# Minibinder substitutions against a thioredoxin-like fold protein

Target, a thioredoxin-like fold domain-containing protein from Pseudomonadota: MYHMPGQTLAKTVAAAALSTTVLWCGMAQAAELVMFEQAGCVYCQRWERDVGALYEKTDEAKALPLRRVDIQQQKMSGIALASPVRFTPTFIVVDNGREIGRITGYSNDNAFWGLLDALAAKLQTAARELNRI

Starting minibinder, 74 residues: GLSSSTLIRMYMREALREYEELKKNLKPGEAVAEAKRIIEKKKEELLREGVSESRARAFAEVMKELVEEDGRRQ

The two are predicted to dock like this:
């Protein structure tokens, strides 16, 4: 596909970036990290202090954009959950609306990152198997 | 040893302290530029302490955005 040169390409790059972004956004919507939370949750506040303050800028967030959901709204989340969410915080890696795995609770940042990395690796391995050949 | 989040919070506080000192003696644009240099040095220190590249870069981005926004308000 050939882009038009000049200013039309720059404006079409904004529109083609929107069109390309729409195509990328459609592809990127496959995976996300969903945090189930609630007001007054002490361990949610600790996670925000330790991890949430920088999460959006991490490479992990690029692969798993964060969506926050109130635990009382879980049925409206659009996620095919493996089981009801009963504790906050609970973090669920979601691919195409389906739960891949979860992290229940929060103890410390090292444990959180380790568990998240394992779930992200599980997702990447599944994607590689589908795209092998 | 200290967790990555403890180290990052410590370095954030240090960078903000240094930036506040810079503002006392420099014009806003100059204070911001010097603060960014300090933030990059602290990022490299985080890497040497074993913080992942992703998290060290996130530290630097958050801190640079903070000082840039503050400098625009001056």
């Amino acid at each position: 596909m050939y882009h038009m040169p000049g200013q039309t390409l720059a404006k079409t790059v904004a529109a083609a970036a929107l069109s390309t972004t729409v195509l990328w956004c459609g592809m990127a919507q496959a995976a996300e990290l969903v945090m189930f939370e609630q007001a007054g949750c002490v361990y949610c506040q600790r996670w925000e202090r330790d991890v949430g303050a920088l999460y959006e800028k991490t490479d992990e967030a690029k692969a798993l954009p964060l969506r926050r959901v109130d635990i009382q709204q879980q049925k409206m989340s659009g996620i095919a959950l493996a089981s009801p969410v009963r504790f906050t915080p609970t973090f669920i890696v979601v691919d195409n609306g389906r739960e891949i795995g979860r992290i229940t609770g929060y103890s410390n940042d090292n444990a959180f990152w380790g568990l998240l990395d394992a779930l992200a690796a599980k997702l990447q391995t599944a994607a590689r198997e589908l795209n092998r050949i | 040893g200290l967790s990555s989040s403890t180290l990052i919070r410590m370095y954030m506080r240090e960078a903000l302290r240094e930036y506040e000192e810079l503002k006392k003696n420099l014009k806003p644009g100059e204070a911001v530029a010097e603060a960014k240099r300090i933030i990059e040095k602290k990022k490299e220190e985080l890497l040497r302490e074993g913080v992942s590249e992703s998290r060290a870069r996130a530290f630097a981005e958050v801190m640079k955005e903070l000082v840039e926004e503050d400098g625009r308000r001056q």

The site was mostly helical, with hydrophobic target residues L54 and W113 among charged ones, including R49, D50, K57, D59, E60 and D109. Binder helix 1 faced target R49, D50 and D109, helix 3 ran along target K57 to E60, and both reached target L54.

All structures and binding outcomes here are predictions from a modelled complex, and none was measured. Each candidate was made from the baseline, the best design so far, and replaced it only if favored. Substitutions always refer to the binder.

## I8V/R9A

Predicted affinity decreased with I8V/R9A. In helix 1, binder I8 had rested against target L54, while R9 had formed a salt bridge with target D50 and touched the like-charged target R49. The candidate could not be placed reliably on the target. Shortening both side chains probably cost more than any relief from repulsion could repay.

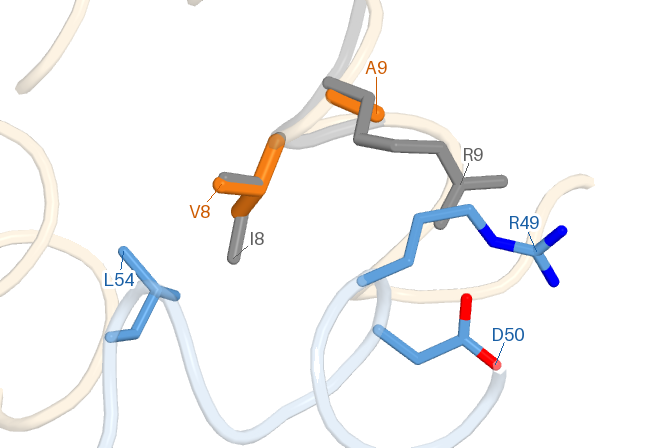
I8V/R9A beside target R49, D50 and L54, with old side chains in gray, new ones in orange and target residues in blue. Throughout, dashed lines are the polar contacts of just the one model drawn; the text follows the consensus of the predictions, so the two can differ.

## S54A/E61N

S54A/E61N was strongly disfavored by the calculation. In helix 3, binder S54 had hydrogen-bonded to target E60 and the backbone of target D59, and binder E61 had lain against target K57. No dependable binding mode emerged. Alanine lacks the hydroxyl and asparagine the negative charge, and either loss may have mattered.

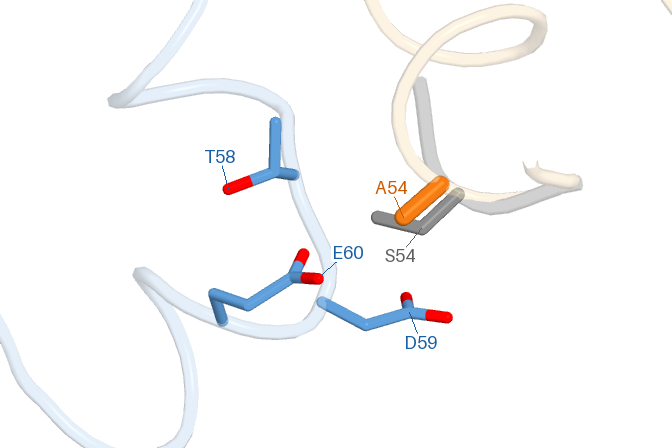
S54A overlaid on the baseline pose, with target T58, D59 and E60.

## S5K/R9Y

With S5K/R9Y, the modelled interface deteriorated sharply. Binder S5, in helix 1, had sat against target D50 and D109, hydrogen-bonding to the latter. Lysine suits those acids in charge but may be too long, and tyrosine cannot replace the R9 salt bridge. The candidate's placement was too uncertain to check either idea.

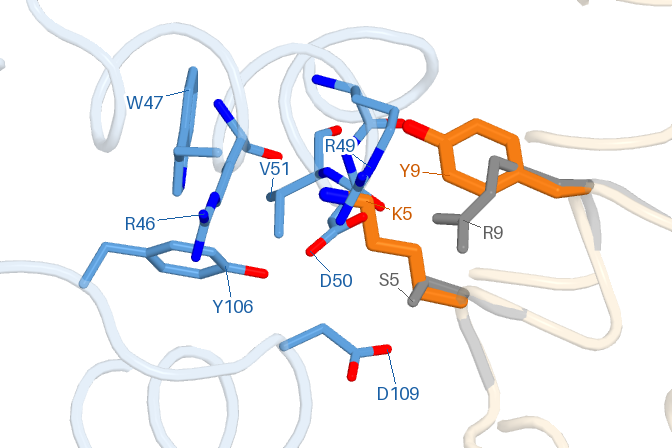
S5K/R9Y on the baseline pose, near target R49, D50 and D109.

## R9M

On its own, R9M decreased predicted affinity, leaving no well-defined pose. Methionine retains a long, flexible side chain but has no charge. This suggests that the attraction of binder R9 to target D50 outweighed its repulsion from target R49.

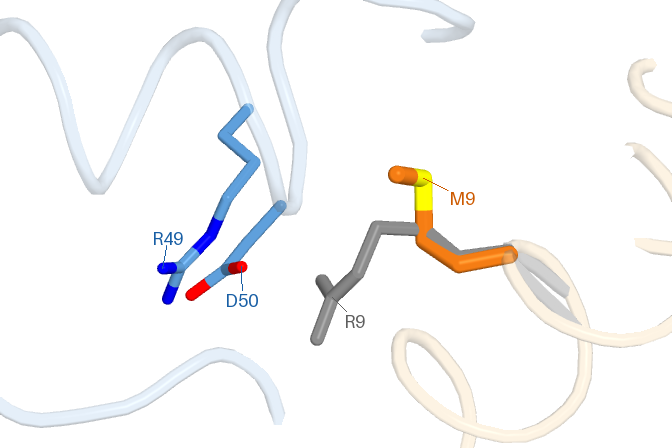
R9M on the baseline pose, facing target R49 and D50.

## R55W/A58F

The calculation heavily disfavored R55W/A58F. In helix 3, binder R55 had paired with target E60 and leaned on target L54 and W113, while binder A58 had nestled against target L54, K57 and T58. The new contacts could not be established. Aromatic rings often suit hydrophobic patches, but here tryptophan gave up a salt bridge and phenylalanine may have lacked room.

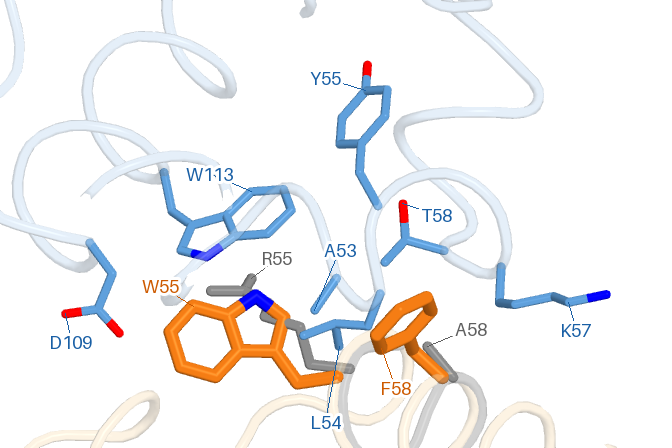
R55W/A58F superposed on the baseline, among target L54, K57, T58 and W113.

## S54K/V62M

A large decrease in predicted affinity followed S54K/V62M, and the binder found no convincing position. Lysine offered a complementary charge to target D59 and E60, but probably could not reproduce serine's close hydrogen bonds. Further along helix 3, methionine may have disturbed the fit of binder V62 against target L54 and K57.

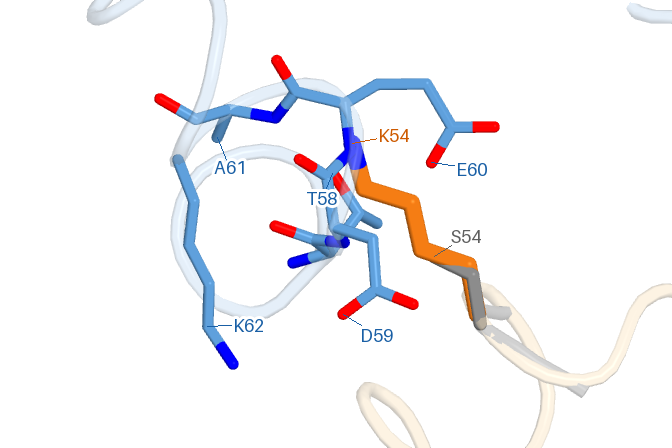
S54K on the baseline pose, alongside target T58 to K62.

## A58R/E65I

The modelled interface deteriorated greatly with A58R/E65I. Binder E65, in helix 3, had formed a salt bridge with target K57, which isoleucine cannot make, and arginine put a long side chain in the close-fitting A58 position. Without a trustworthy pose, crowding and lost charge pairing both remained plausible causes.

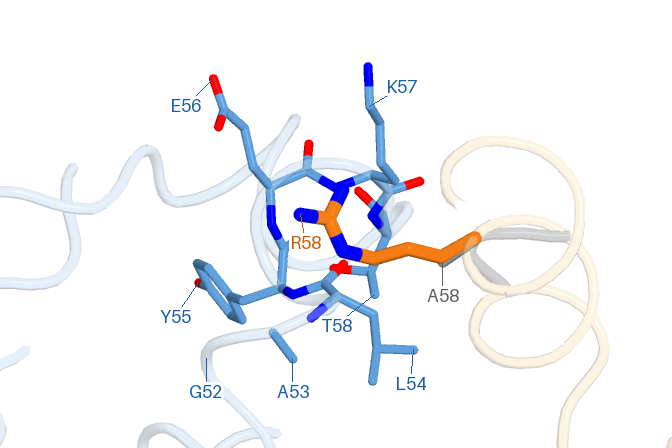
A58R overlaid on the baseline, near target A53, L54, K57 and T58.

## S5Y/R57H

For S5Y/R57H, predicted affinity decreased steeply and the binding mode was unresolved. Tyrosine may have been too bulky for the space beside target D50 and D109. In helix 3, binder R57 had made a salt bridge to target D59, which the shorter, mostly neutral histidine would struggle to maintain.

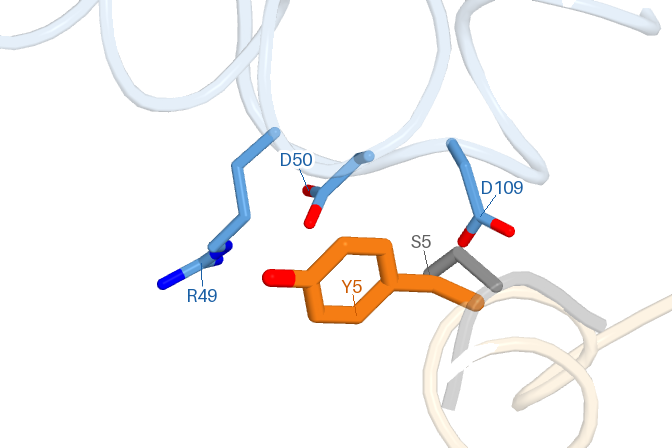
S5Y on the baseline pose, with target R49, D50 and D109.

## R9D/R55S

R9D/R55S was disfavored by a wide margin in the calculation, and gave no reliable complex. It removed the arginines that had paired with target D50 and E60. Aspartate might attract target R49 but would also face target D50, and serine is probably too short to reach target L54 and W113.

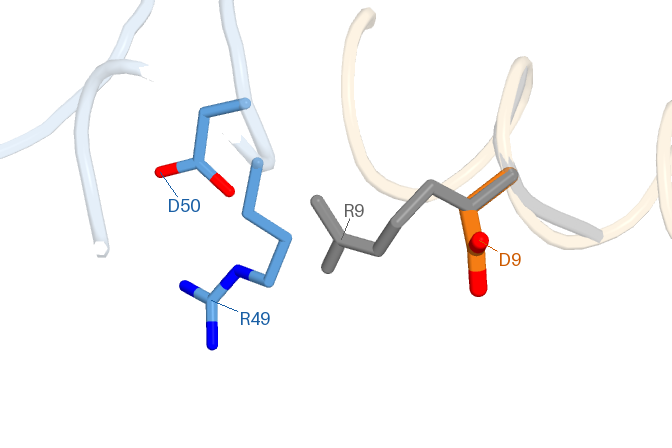
R9D superposed on the baseline, beside target R49 and D50.

## E61K/V62M

E61K/V62M made the modelled interface deteriorate severely. Both binder residues had touched target K57, and V62 also met target L54. Although the new arrangement was uncertain, lysine could have repelled target K57, and methionine could have fitted less well than compact valine.

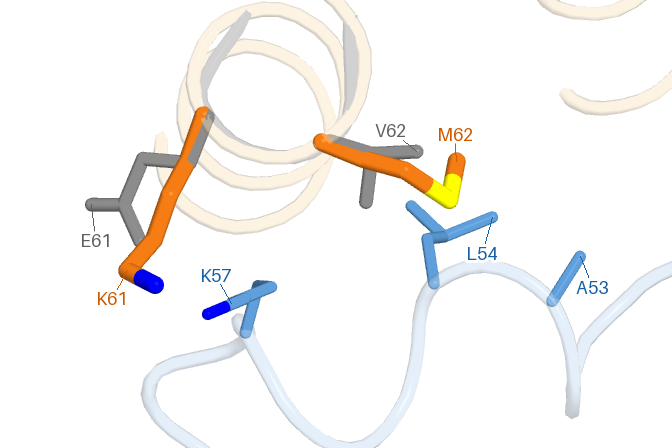
E61K/V62M on the baseline pose, opposite target A53, L54 and K57.

## S54H/E61S

Predicted affinity was far lower for S54H/E61S, which had no settled pose. A histidine ring probably could not fit where binder S54 had bonded to target D59 and E60. Serine at binder position 61 also offered less reach and no charge toward target K57.

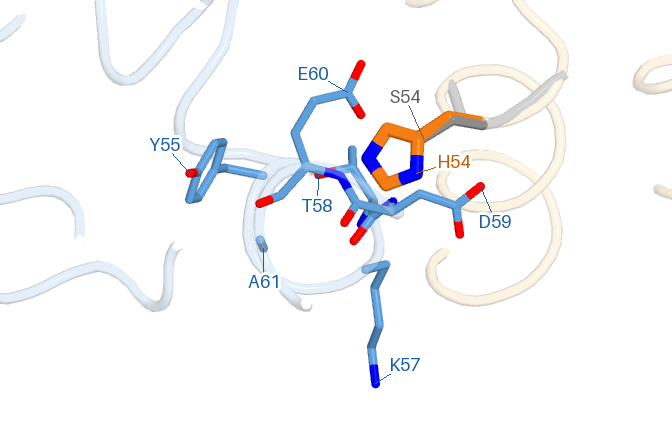
S54H overlaid on the baseline, near target T58, D59 and E60.

## R55W

R55W alone was strongly disfavored by the calculation, so tryptophan was costly even without A58F. Its contacts could not be determined. Arginine apparently suited this mixed surface, laying its hydrocarbon stem against target L54 and W113 while its charged tip paired with target E60. The starting design remained the baseline.

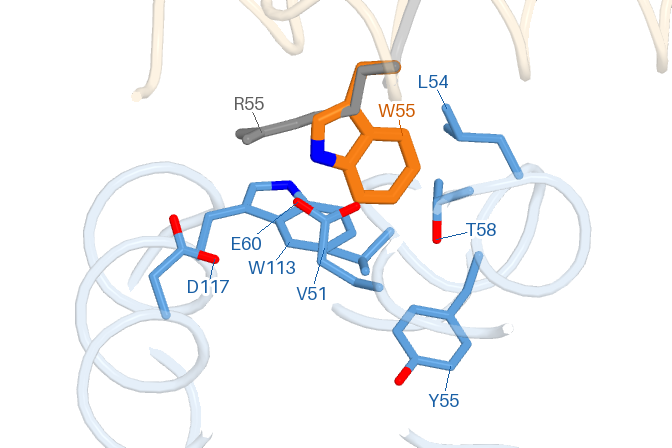
R55W on the baseline pose, among target L54, E60 and W113.

## S5A

Predicted affinity increased with S5A, which became the baseline. Binder A5 still fitted against target D50 and D109 and kept the backbone hydrogen bond to D109, losing only the side-chain bond. The hydroxyl was thus dispensable in the model. Alanine may have helped by stabilizing the helix, or by being easier to bury while staying small.

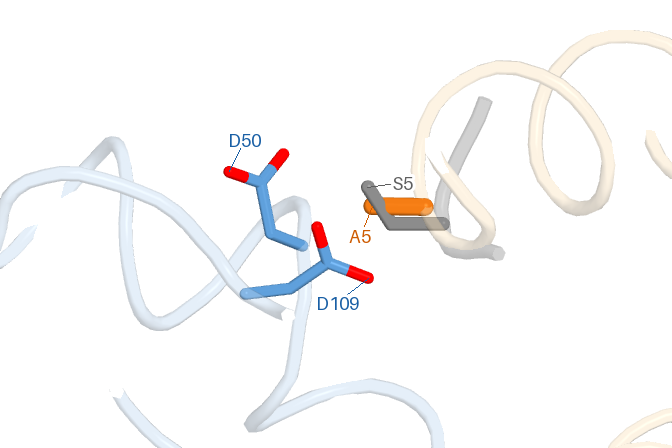
S5A next to target D50 and D109.

## S4E/L66A

The modelled interface improved with S4E/L66A, and both substitutions were carried forward. Binder S4, in helix 1, had only grazed target D109 and N110, and E4 now put a like charge near D109. Binder position 66, in helix 3, had no lasting target contact before or after. These contacts did not explain the gain.

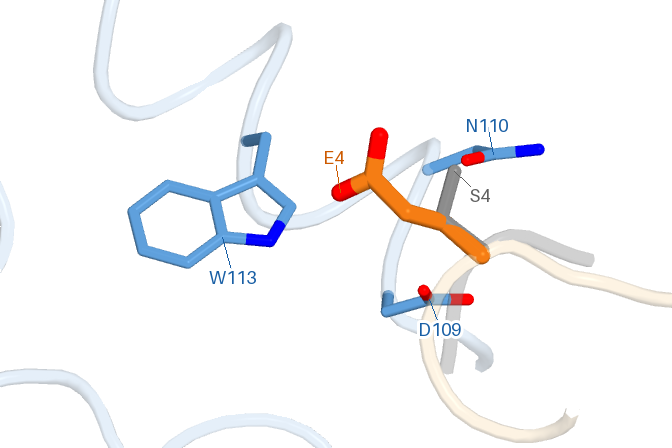
S4E with target D109, N110 and W113.

## M12K/E34R

M12K/E34R was favored by the calculation and joined the baseline. Neither binder position, 12 in helix 1 or 34 in helix 2, steadily touched the target in either form. Added positive charge might have complemented the largely acidic site from a distance, but no direct contact accounted for the result.

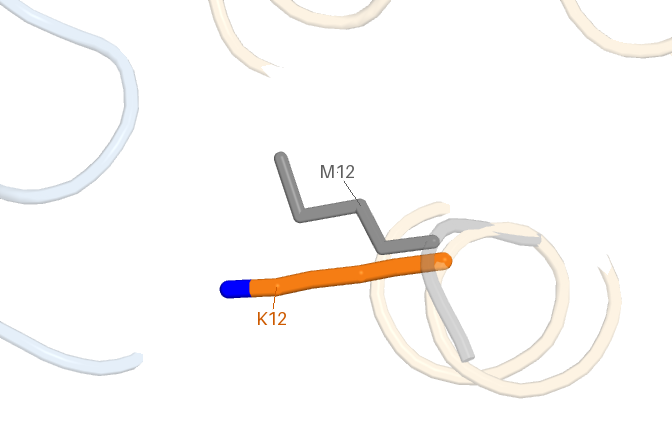
M12K, with no target residue near enough to draw.

## S3P/R9L

With S3P/R9L, predicted affinity decreased, and the baseline was kept. Binder loop residue S3 had brushed target D109, and P3 lightly touched both D109 and N110. Binder L9 stayed against target R49 but lost the salt bridge to D50. That loss is a likely cause, consistent with R9M, although proline may have contributed.

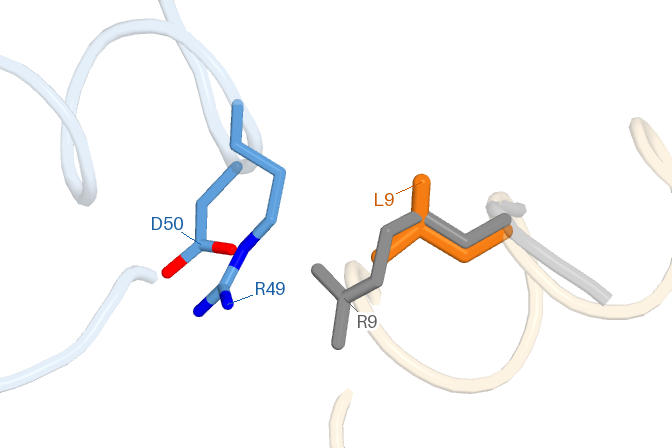
R9L beside target R49 and D50.

## R55W/R57G

The modelled interface deteriorated drastically with R55W/R57G, and the candidate was dropped. Binder R55 had paired with target E60 and rested on W113, while binder R57 had paired with target D59. No credible pose remained. Tryptophan alone had already been costly, and glycine removed another charged partner and may have loosened helix 3.

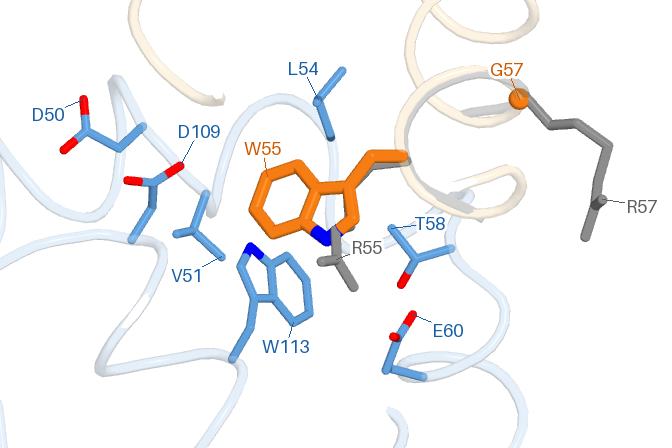
R55W/R57G on the baseline pose, with target L54, E60 and W113.

## Y11K/L16D

The calculation favored Y11K/L16D, making it the baseline. These helix 1 positions made no persistent target contact before or after. Elsewhere, binder R57 came near the like-charged target K62, which does not explain a gain. An indirect effect on the binder's fold is possible.

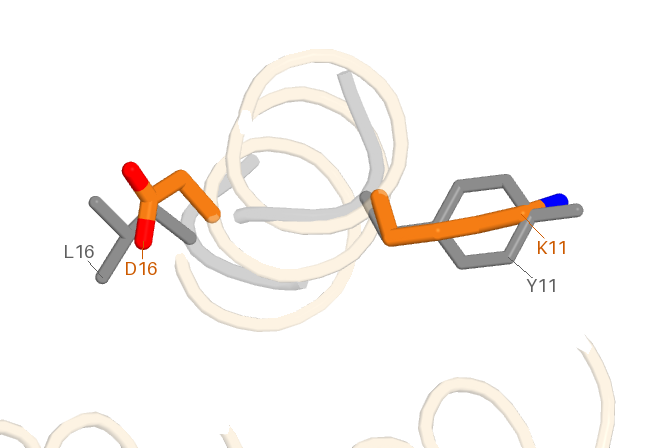
Y11K/L16D, with no target residue close enough to show.

## S4E/A5 design with its combined substitutions

The best design overall carried S4E/S5A/Y11K/M12K/L16D/E34R/L66A: GLSEATLIRMKKREADREYEELKKNLKPGEAVARAKRIIEKKKEELLREGVSESRARAFAEVMKEAVEEDGRRQ

Its predicted affinity was far higher than that of the starting design, and its interface was modelled with confidence. The original salt bridges all survived, and binder S3 now hydrogen-bonded to target D109.

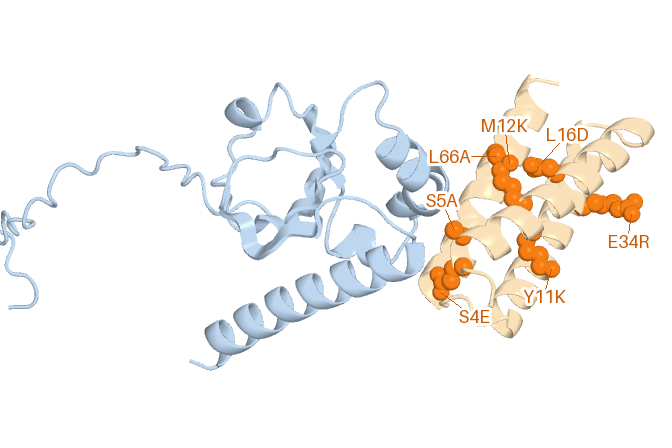
The final complex, with the target in pale blue, the binder in pale orange and side chains that differ from the start as orange spheres.

## What this target wants from a binder

The predictions favored arginines at binder positions 9, 55 and 57 to pair with target D50, E60 and D59, respectively, and glutamates at 61 and 65 beside target K57. They favored small binder residues at the close approaches: A5 against target D50 and D109, S54 hydrogen-bonding to target D59 and E60, and A58 against target L54, K57 and T58. Binder I8 and V62 supplied aliphatic cover for target L54. Only binder positions 5, 9 and 55 were tested singly, so the other preferences rest on contacts and paired substitutions.

The predictions argued against removing salt bridges or putting bulky side chains at binder positions 5, 54 and 58. Apart from S5A, the computed gains came from substitutions at the edge of the interface or away from it, with the central contacts preserved.